Substitutions in a minibinder against a cupin type-2 domain-containing protein

The target was a cupin type-2 domain-containing protein.

Target sequence: MEQESANFQFENGIEWEDLGGGVRRQIMGYNDDIMMVKVRFETGGVGAPHTHPHSQVTYVASGIFKFTTDGETQIVRAGDGVYMKPGVLHGCECLEAGVVIDTFTPLRKDFL

Starting minibinder: QKKPEFNEKTFEYFLKAMETLSGQKLGAEDKKYLKKWFKKYLKYFAGFKSPEEILEFLKKNKSKLFPH

Nothing was measured at the bench; the structures and all effects on binding were computed predictions.

Trial 1. For the binder substitutions Leu34→Val + Tyr41→Leu + Lys62→Arg, the predicted binding verdict was unfavorable. Two side chains on helix 2 became smaller, while position 62 on helix 3 kept its positive charge. Neither the starting design nor the variant could be placed reliably on the target, so no contact explained the decline. The starting design remained the current lead.

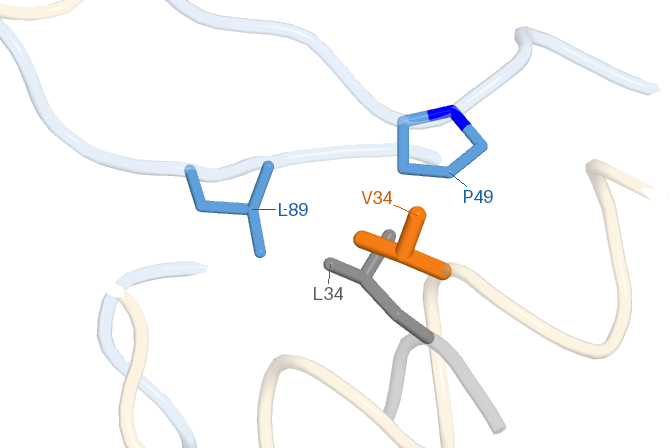
Binder Leu34→Val with target Pro49 and Leu89; in the close-ups, the old side chain is gray, the new one orange and the target's residues blue. Dashes in these pictures mark polar contacts in a single prediction; a bond that most other predictions lack is treated as absent in the text.

Trial 2. Our calculations indicated that Trp37→His + Lys62→Ser + Ser63→Thr disfavored complex formation. Helix 2 traded a broad indole for a smaller, more polar ring, and helix 3 lost a charge and gained a β-branched residue. The binding mode remained uncertain, and the substitutions could not be judged separately.

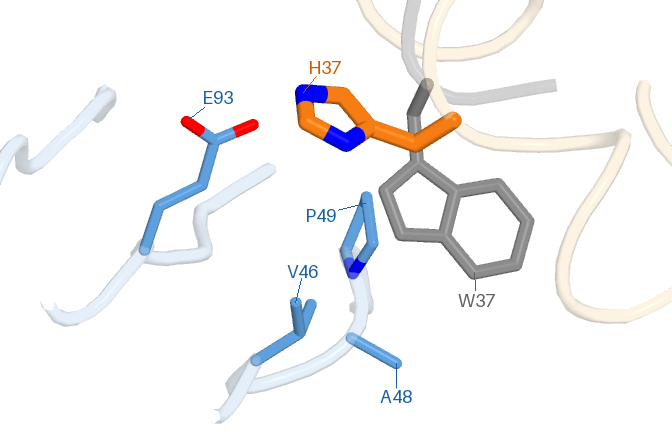
Binder Trp37→His with target Val46, Ala48, Pro49 and Glu93.

Trial 3. Lys64→Ile — predicted call: no real difference. Replacing a flexible, charged side chain on helix 3 with a hydrophobic one did not settle the binder on the target, and the substitution was not kept.

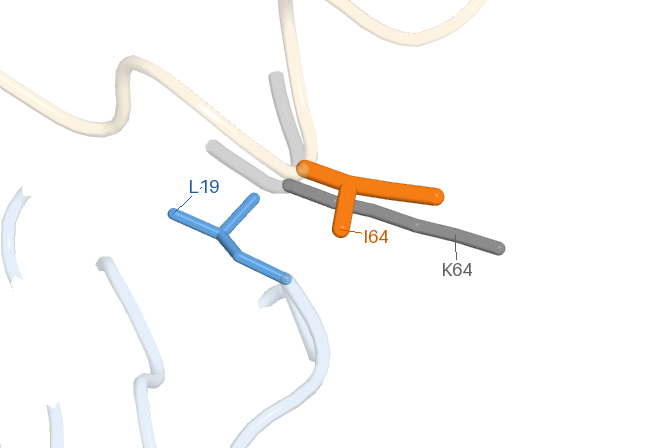
Binder Lys64→Ile with target Leu19.

Trial 4. Next came Lys64→Glu + Pro67→Arg, and the prediction was reduced binding. The pair reversed a charge on helix 3 and replaced a rigid proline in the C-terminal loop with a long, basic residue. Without a trustworthy complex, there was no structural explanation to offer.

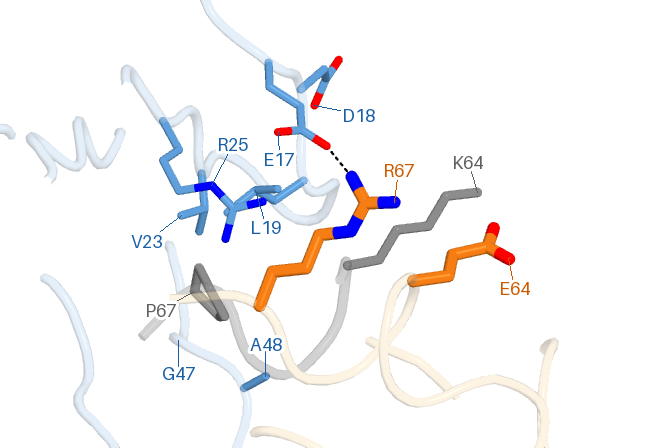
Binder Lys64→Glu + Pro67→Arg with target residues including Glu17, Asp18, Val23 and Arg25.

Trial 5. With Glu29→Asn + Lys64→Asp + Phe66→Leu, predicted affinity held about level. Helix 2 lost an acid, helix 3 gained one, and the C-terminal loop gave up an aromatic ring. The binder still had no well-defined position, and the starting design stayed.

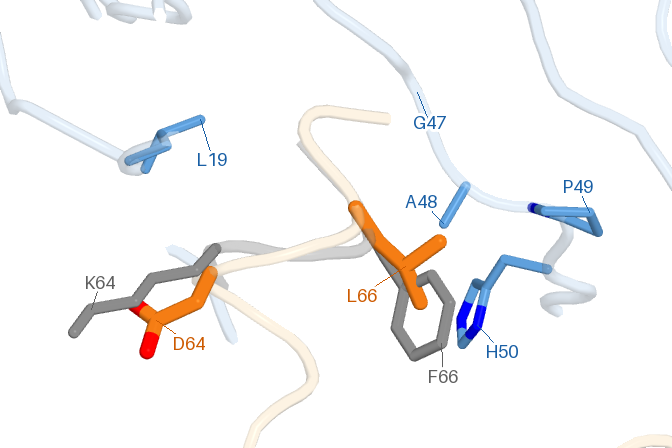
Binder Lys64→Asp + Phe66→Leu with target Leu19 and Gly47 through His50.

Trial 6. For Phe66→Trp, the computed binding verdict was neutral. A larger aromatic ring in the C-terminal loop left the docking unresolved, so the starting design was still the current lead.

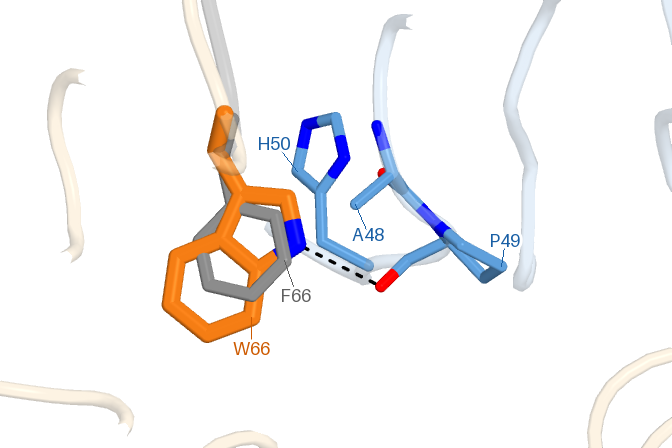
Binder Phe66→Trp with target Ala48, Pro49 and His50.

Trial 7. The calculations indicated that Lys40→Gln favored complex formation. The binder now took up a well-defined position, with Gln40 on helix 2 lying against target Gly21 and hydrogen-bonding to the backbone of target Gly44. Glycines leave their main chain accessible, and a neutral amide plausibly suited that surface better than a lysine did. This variant became the current lead.

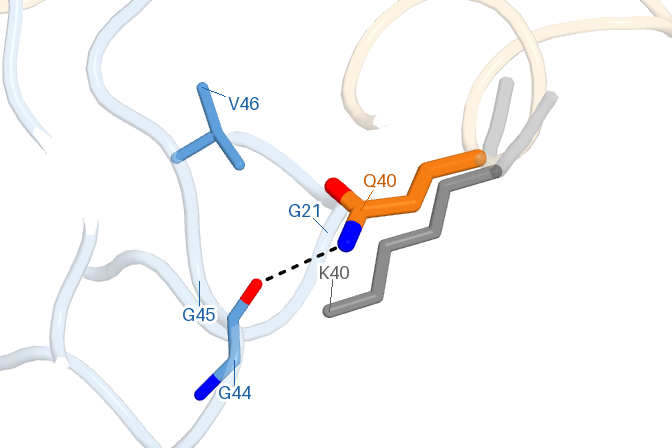
Binder Lys40→Gln with target Gly21, Gly44, Gly45 and Val46, the old binder superimposed on the new pose.

Trial 8. Met18→Phe + Gln40→Leu — predicted call: worse. Binder Met18, on helix 1, had only grazed target Pro49, whereas binder Gln40 had supplied the hydrogen bond to target Gly44. The variant could no longer be placed with confidence. Leucine's inability to make that bond was a likely reason, though the bulkier ring on helix 1 may also have mattered. Both substitutions were discarded.

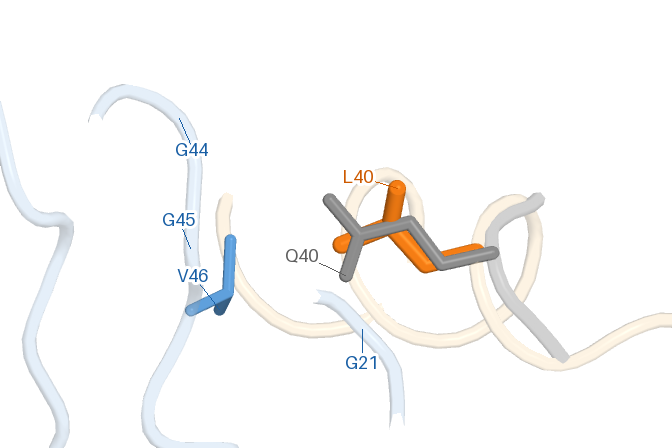
Binder Gln40→Leu with target Gly21, Gly44, Gly45 and Val46.

Trial 9. Next came Asp30→Glu + Trp37→Phe + His68→Gln, and the prediction was enhanced binding. The helix 2 positions kept their partners: target Pro49 and Leu89 for residue 30, and target Val46 and Ala48 for residue 37. At the binder's C terminus, the histidine side chain had hydrogen-bonded to target His90 and the backbone of target Gly47 and Ala48. Glutamine instead lay against target Phe41 and Asp102, hydrogen-bonding to the latter. Its main chain kept bonds to target His50 and Arg108 and added others to target His52 and His90, while binder Pro67 reached target Val23. This reorganization was a plausible source of the gain, although no substitution was isolated. All three were carried forward.

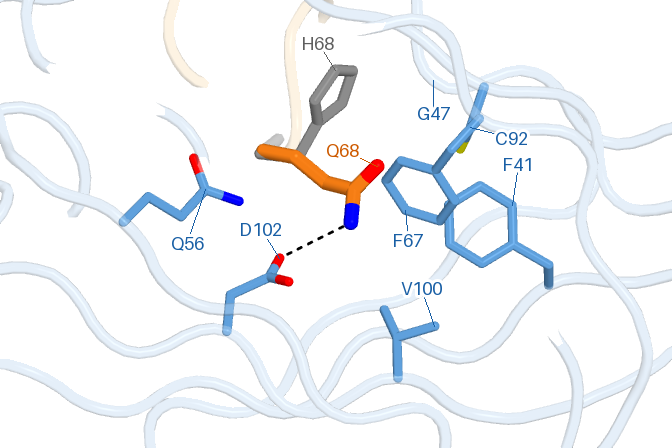
Binder His68→Gln with target residues including Phe41, Gly47, Phe67 and Asp102.

Trial 10. As a result of Phe66→Leu, predicted affinity decreased. The binder's phenylalanine had spanned target Ala48 and His50, but leucine reached only the histidine. Binder Pro67 also lost its contact with target Val23 and its main-chain bond to target Arg25, and binder Gln68 lost its bond to target Arg108. The ring apparently helped position the whole tail, and it was retained. The same substitution had been part of a neutral set in trial 5, perhaps because there was then no settled interface to disturb.

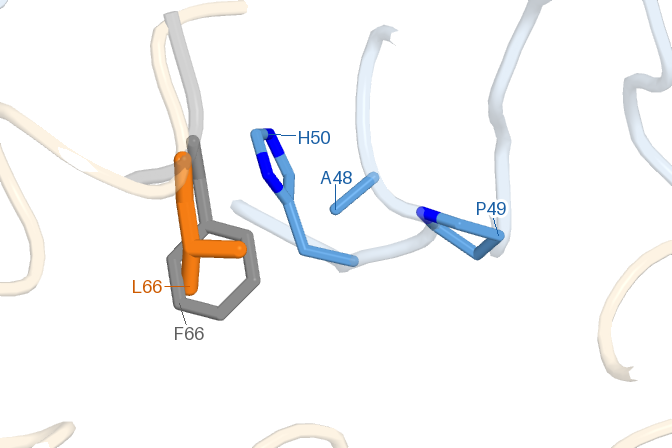
Binder Phe66→Leu with target Ala48, Pro49 and His50.

Trial 11. For Tyr41→His, the predicted binding verdict was favorable. This helix 2 tyrosine had rested on target Gly20 and Gly21 and hydrogen-bonded to the target backbone from Leu19 to Gly21. Histidine kept only the packing against Gly20. Binder Gln40 regained contact with target Gly21, while binder Gln68 left target Phe41. A smaller ring may have let the helix sit more comfortably, but the contacts alone did not explain the gain. His41 joined the current lead.

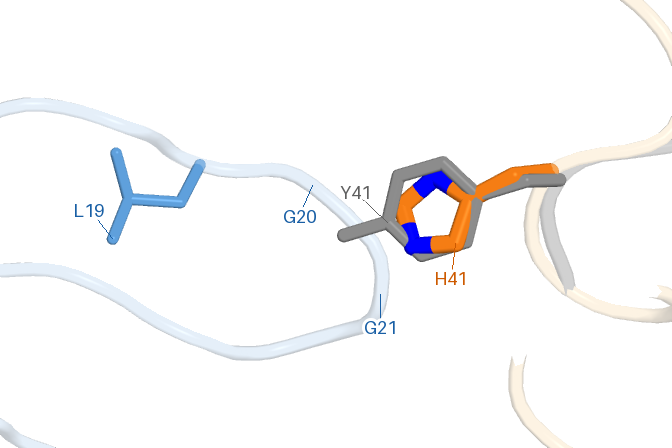
Binder Tyr41→His with target Leu19, Gly20 and Gly21.

Trial 12. Our calculations indicated that Pro67→Ala favored complex formation. In the binder's tail, alanine gave up proline's packing against target Leu19, Val23 and Gly47 but preserved the main-chain bond to target Arg25. Binder His41 exchanged its contact with target Gly20 for a hydrogen bond to the backbone of target Leu19, and binder Gln68 lost its bond to target His90. Releasing proline's backbone constraint may have outweighed the lost packing. Ala67 was carried forward.

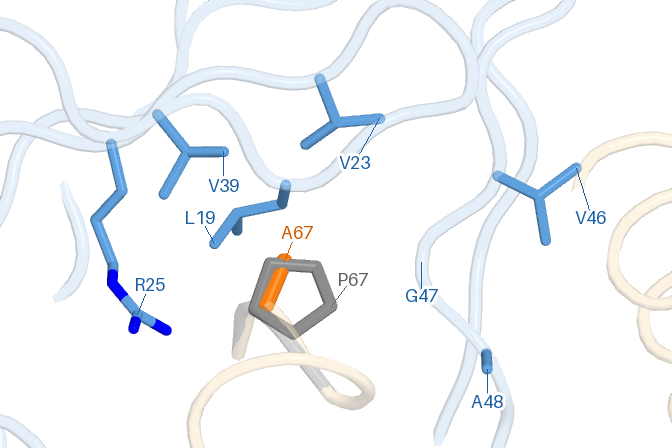
Binder Pro67→Ala with target residues including Leu19, Val23, Arg25 and Gly47.

Trial 13. Ser22→Asn — predicted call: essentially no difference. The helix 1 serine had only brushed target Thr51 and Leu89. Asparagine packed against both and against target His50, and hydrogen-bonded to the threonine's side chain and backbone. The cost of stripping water from an amide may have cancelled the benefit of those bonds. The current lead kept its serine.

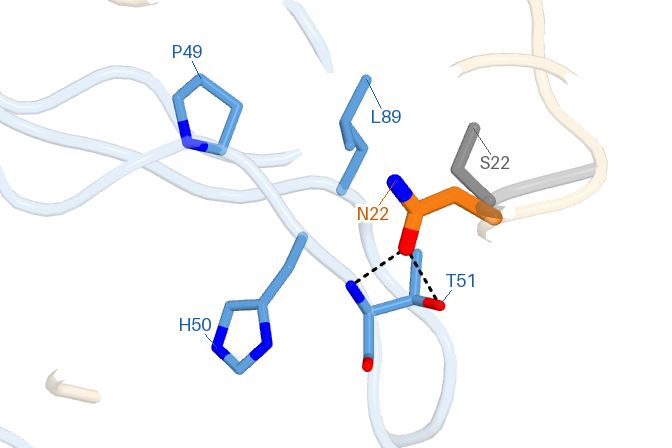
Binder Ser22→Asn with target Pro49, His50, Thr51 and Leu89.

Trial 14. Next came Glu30→Asp + Gln40→Lys + Ser63→Gly, and the prediction was greatly reduced binding. The shorter acid at binder position 30 retained target Leu89 but lost target Pro49. Binder Lys40 abandoned target Gly21 and Gly44 for a salt bridge with target Glu93. On helix 3, Ser63 had hydrogen-bonded to target Arg25 and Asp110, whereas glycine merely skimmed target Leu19 and Gly20. The binder shifted: its Glu29 and Tyr33 both let go of target Lys66, Tyr33 picked up target Leu89 and a bond to the backbone of target Gly91, and its Ser22 met target Thr51. The new contacts apparently could not replace the lost anchors, though the blame could not be divided among the substitutions.

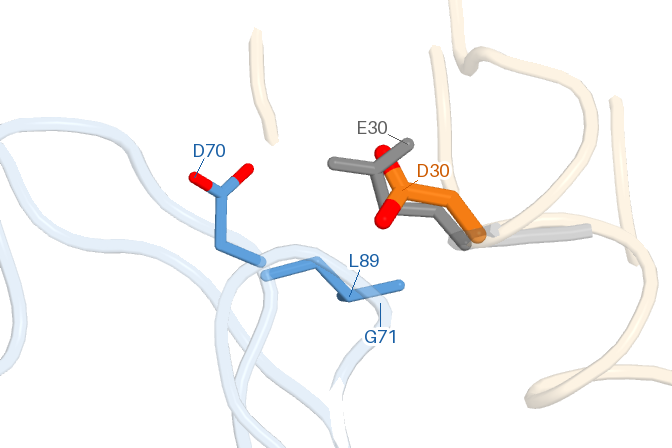
Binder Glu30→Asp with target Asp70, Gly71 and Leu89, the old binder superimposed on the new pose.

Trial 15. With Glu30→Ile, predicted affinity held roughly steady. Isoleucine preserved the contacts with target Pro49 and Leu89 and added target Thr68, while binder Phe66 also reached target Pro49. That an acid and a hydrocarbon did about equally well suggested that this position worked through its carbon atoms more than its charge. Glu30 stayed in the current lead.

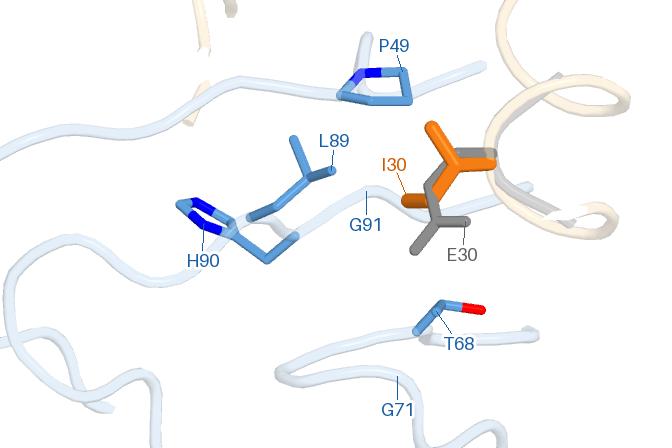
Binder Glu30→Ile with target residues including Pro49, Thr68 and Leu89.

Trial 16. For Leu34→Arg + Phe37→Thr + Ser63→Trp, the predicted binding verdict was strongly unfavorable. Binder Leu34 and Phe37 had covered the nonpolar patch of target Val46, Ala48 and Pro49, and binder Ser63 had tied helix 3 to target Arg25 and Asp110. The variant had no dependable binding mode. A charge over the proline, the missing ring or a bulky indole at the serine's site could each have been responsible, and none was kept.

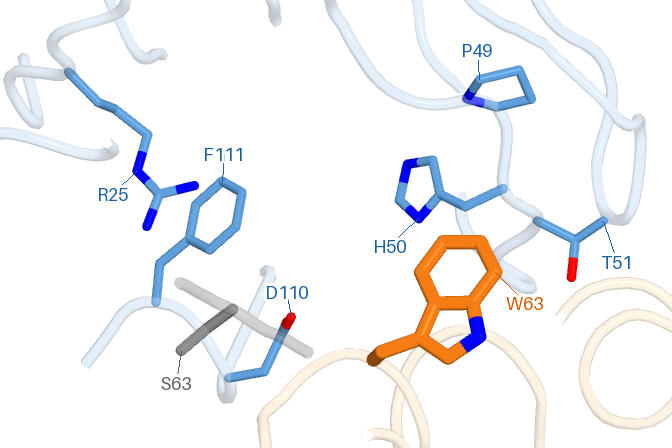
Binder Ser63→Trp with target residues including Arg25, Asp110 and Phe111, the variant superimposed on the earlier design's pose.

Trial 17. The calculations indicated that Leu26→Phe + Leu34→Ala favored complex formation. In the loop before helix 2, Leu26 had scarcely reached target Leu89; phenylalanine covered both that residue and target Pro49. Binder Ala34 still touched the proline, and binder Met18 now packed there too. Binder Ser22 gained a main-chain bond to target Thr51, and binder Glu29 met target Thr68. In exchange, binder Phe37 lost target Val46 and binder Ala67 lost its bond to target Arg25. Alanine may have made room for the ring and for helix 1, but the two substitutions were not tested apart. Both entered the current lead.

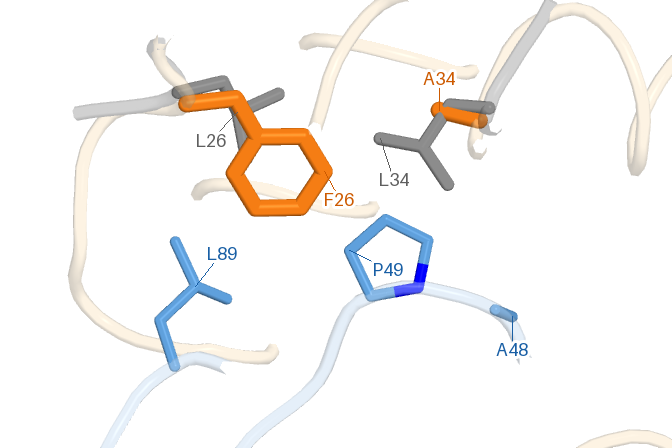
Binder Leu26→Phe + Leu34→Ala with target Ala48, Pro49 and Leu89.

Trial 18. Ser22→His + Ala34→Val + Ala67→Val — predicted call: far worse. Where serine had bonded through its main chain to target Thr51, histidine did so through its side chain and also touched target His50. Binder Val34 stayed on target Pro49, and binder Val67 pressed against target Leu19 and Val23, which alanine had only grazed. However, binder Glu29 lost target Thr68, and binder Phe66 lost a main-chain bond to target Arg25. Enlarging three small residues together may have crowded the interface, although these contact changes did not fully explain so large a drop.

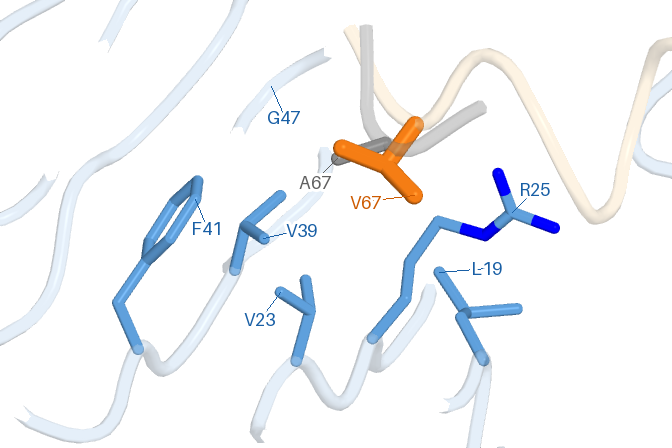
Binder Ala67→Val with target residues including Leu19, Val23 and Arg25.

The best design overall came from trial 17. It carried Leu26→Phe + Asp30→Glu + Leu34→Ala + Trp37→Phe + Lys40→Gln + Tyr41→His + Pro67→Ala + His68→Gln, had a confidently modelled interface, and was predicted to bind far better than the start.

Final sequence: QKKPEFNEKTFEYFLKAMETLSGQKFGAEEKKYAKKFFKQHLKYFAGFKSPEEILEFLKKNKSKLFAQ

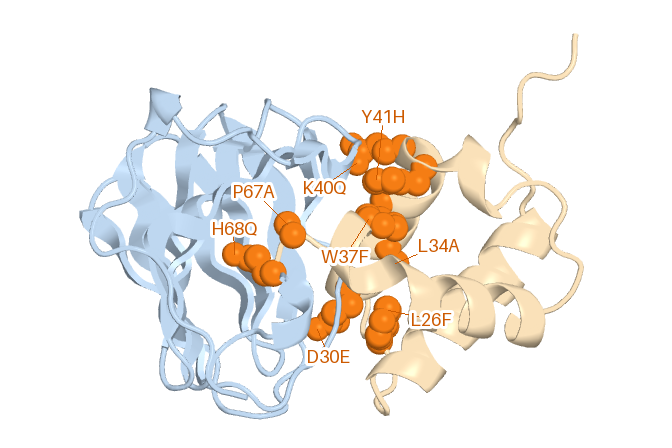
The whole final complex, with the target pale blue, the binder pale orange and side chains that differ from the start as orange spheres.

The predictions favored a binder that wrapped target Ala48, Pro49 and Leu89 in nonpolar surface, supplied by binder Met18, Phe26, Tyr33, a small Ala34 and Phe37, with glutamate or isoleucine at position 30. Polar contacts bordered this patch. Binder Glu29 and Lys36 formed salt bridges with target Lys66 and Glu93, respectively, while binder Gln24, Tyr33, Gln40 and His41 hydrogen-bonded to the target's backbone. Single substitutions supported glutamine over lysine at position 40 and histidine over tyrosine at 41.

Toward the binder's C terminus, the favored arrangement had a small, polar Ser63 beside target Arg25 and Asp110, an aromatic Phe66 over target Ala48 and His50, and alanine rather than proline at 67. Binder Gln68 bonded to target Asp102, with its main chain held by target His50 and Arg108.

The clearest substitution to avoid in this binding mode was Phe66→Leu. The predictions also cautioned, though only through combined substitutions, against arginine or valine at binder position 34, histidine or threonine at 37, leucine at 40, glycine or tryptophan at 63, and enlarging 22, 34 and 67 together. Extra contacts alone did not reliably improve predicted binding; the favored side chains were those that appeared to let helix 2 and the tail settle on the target together.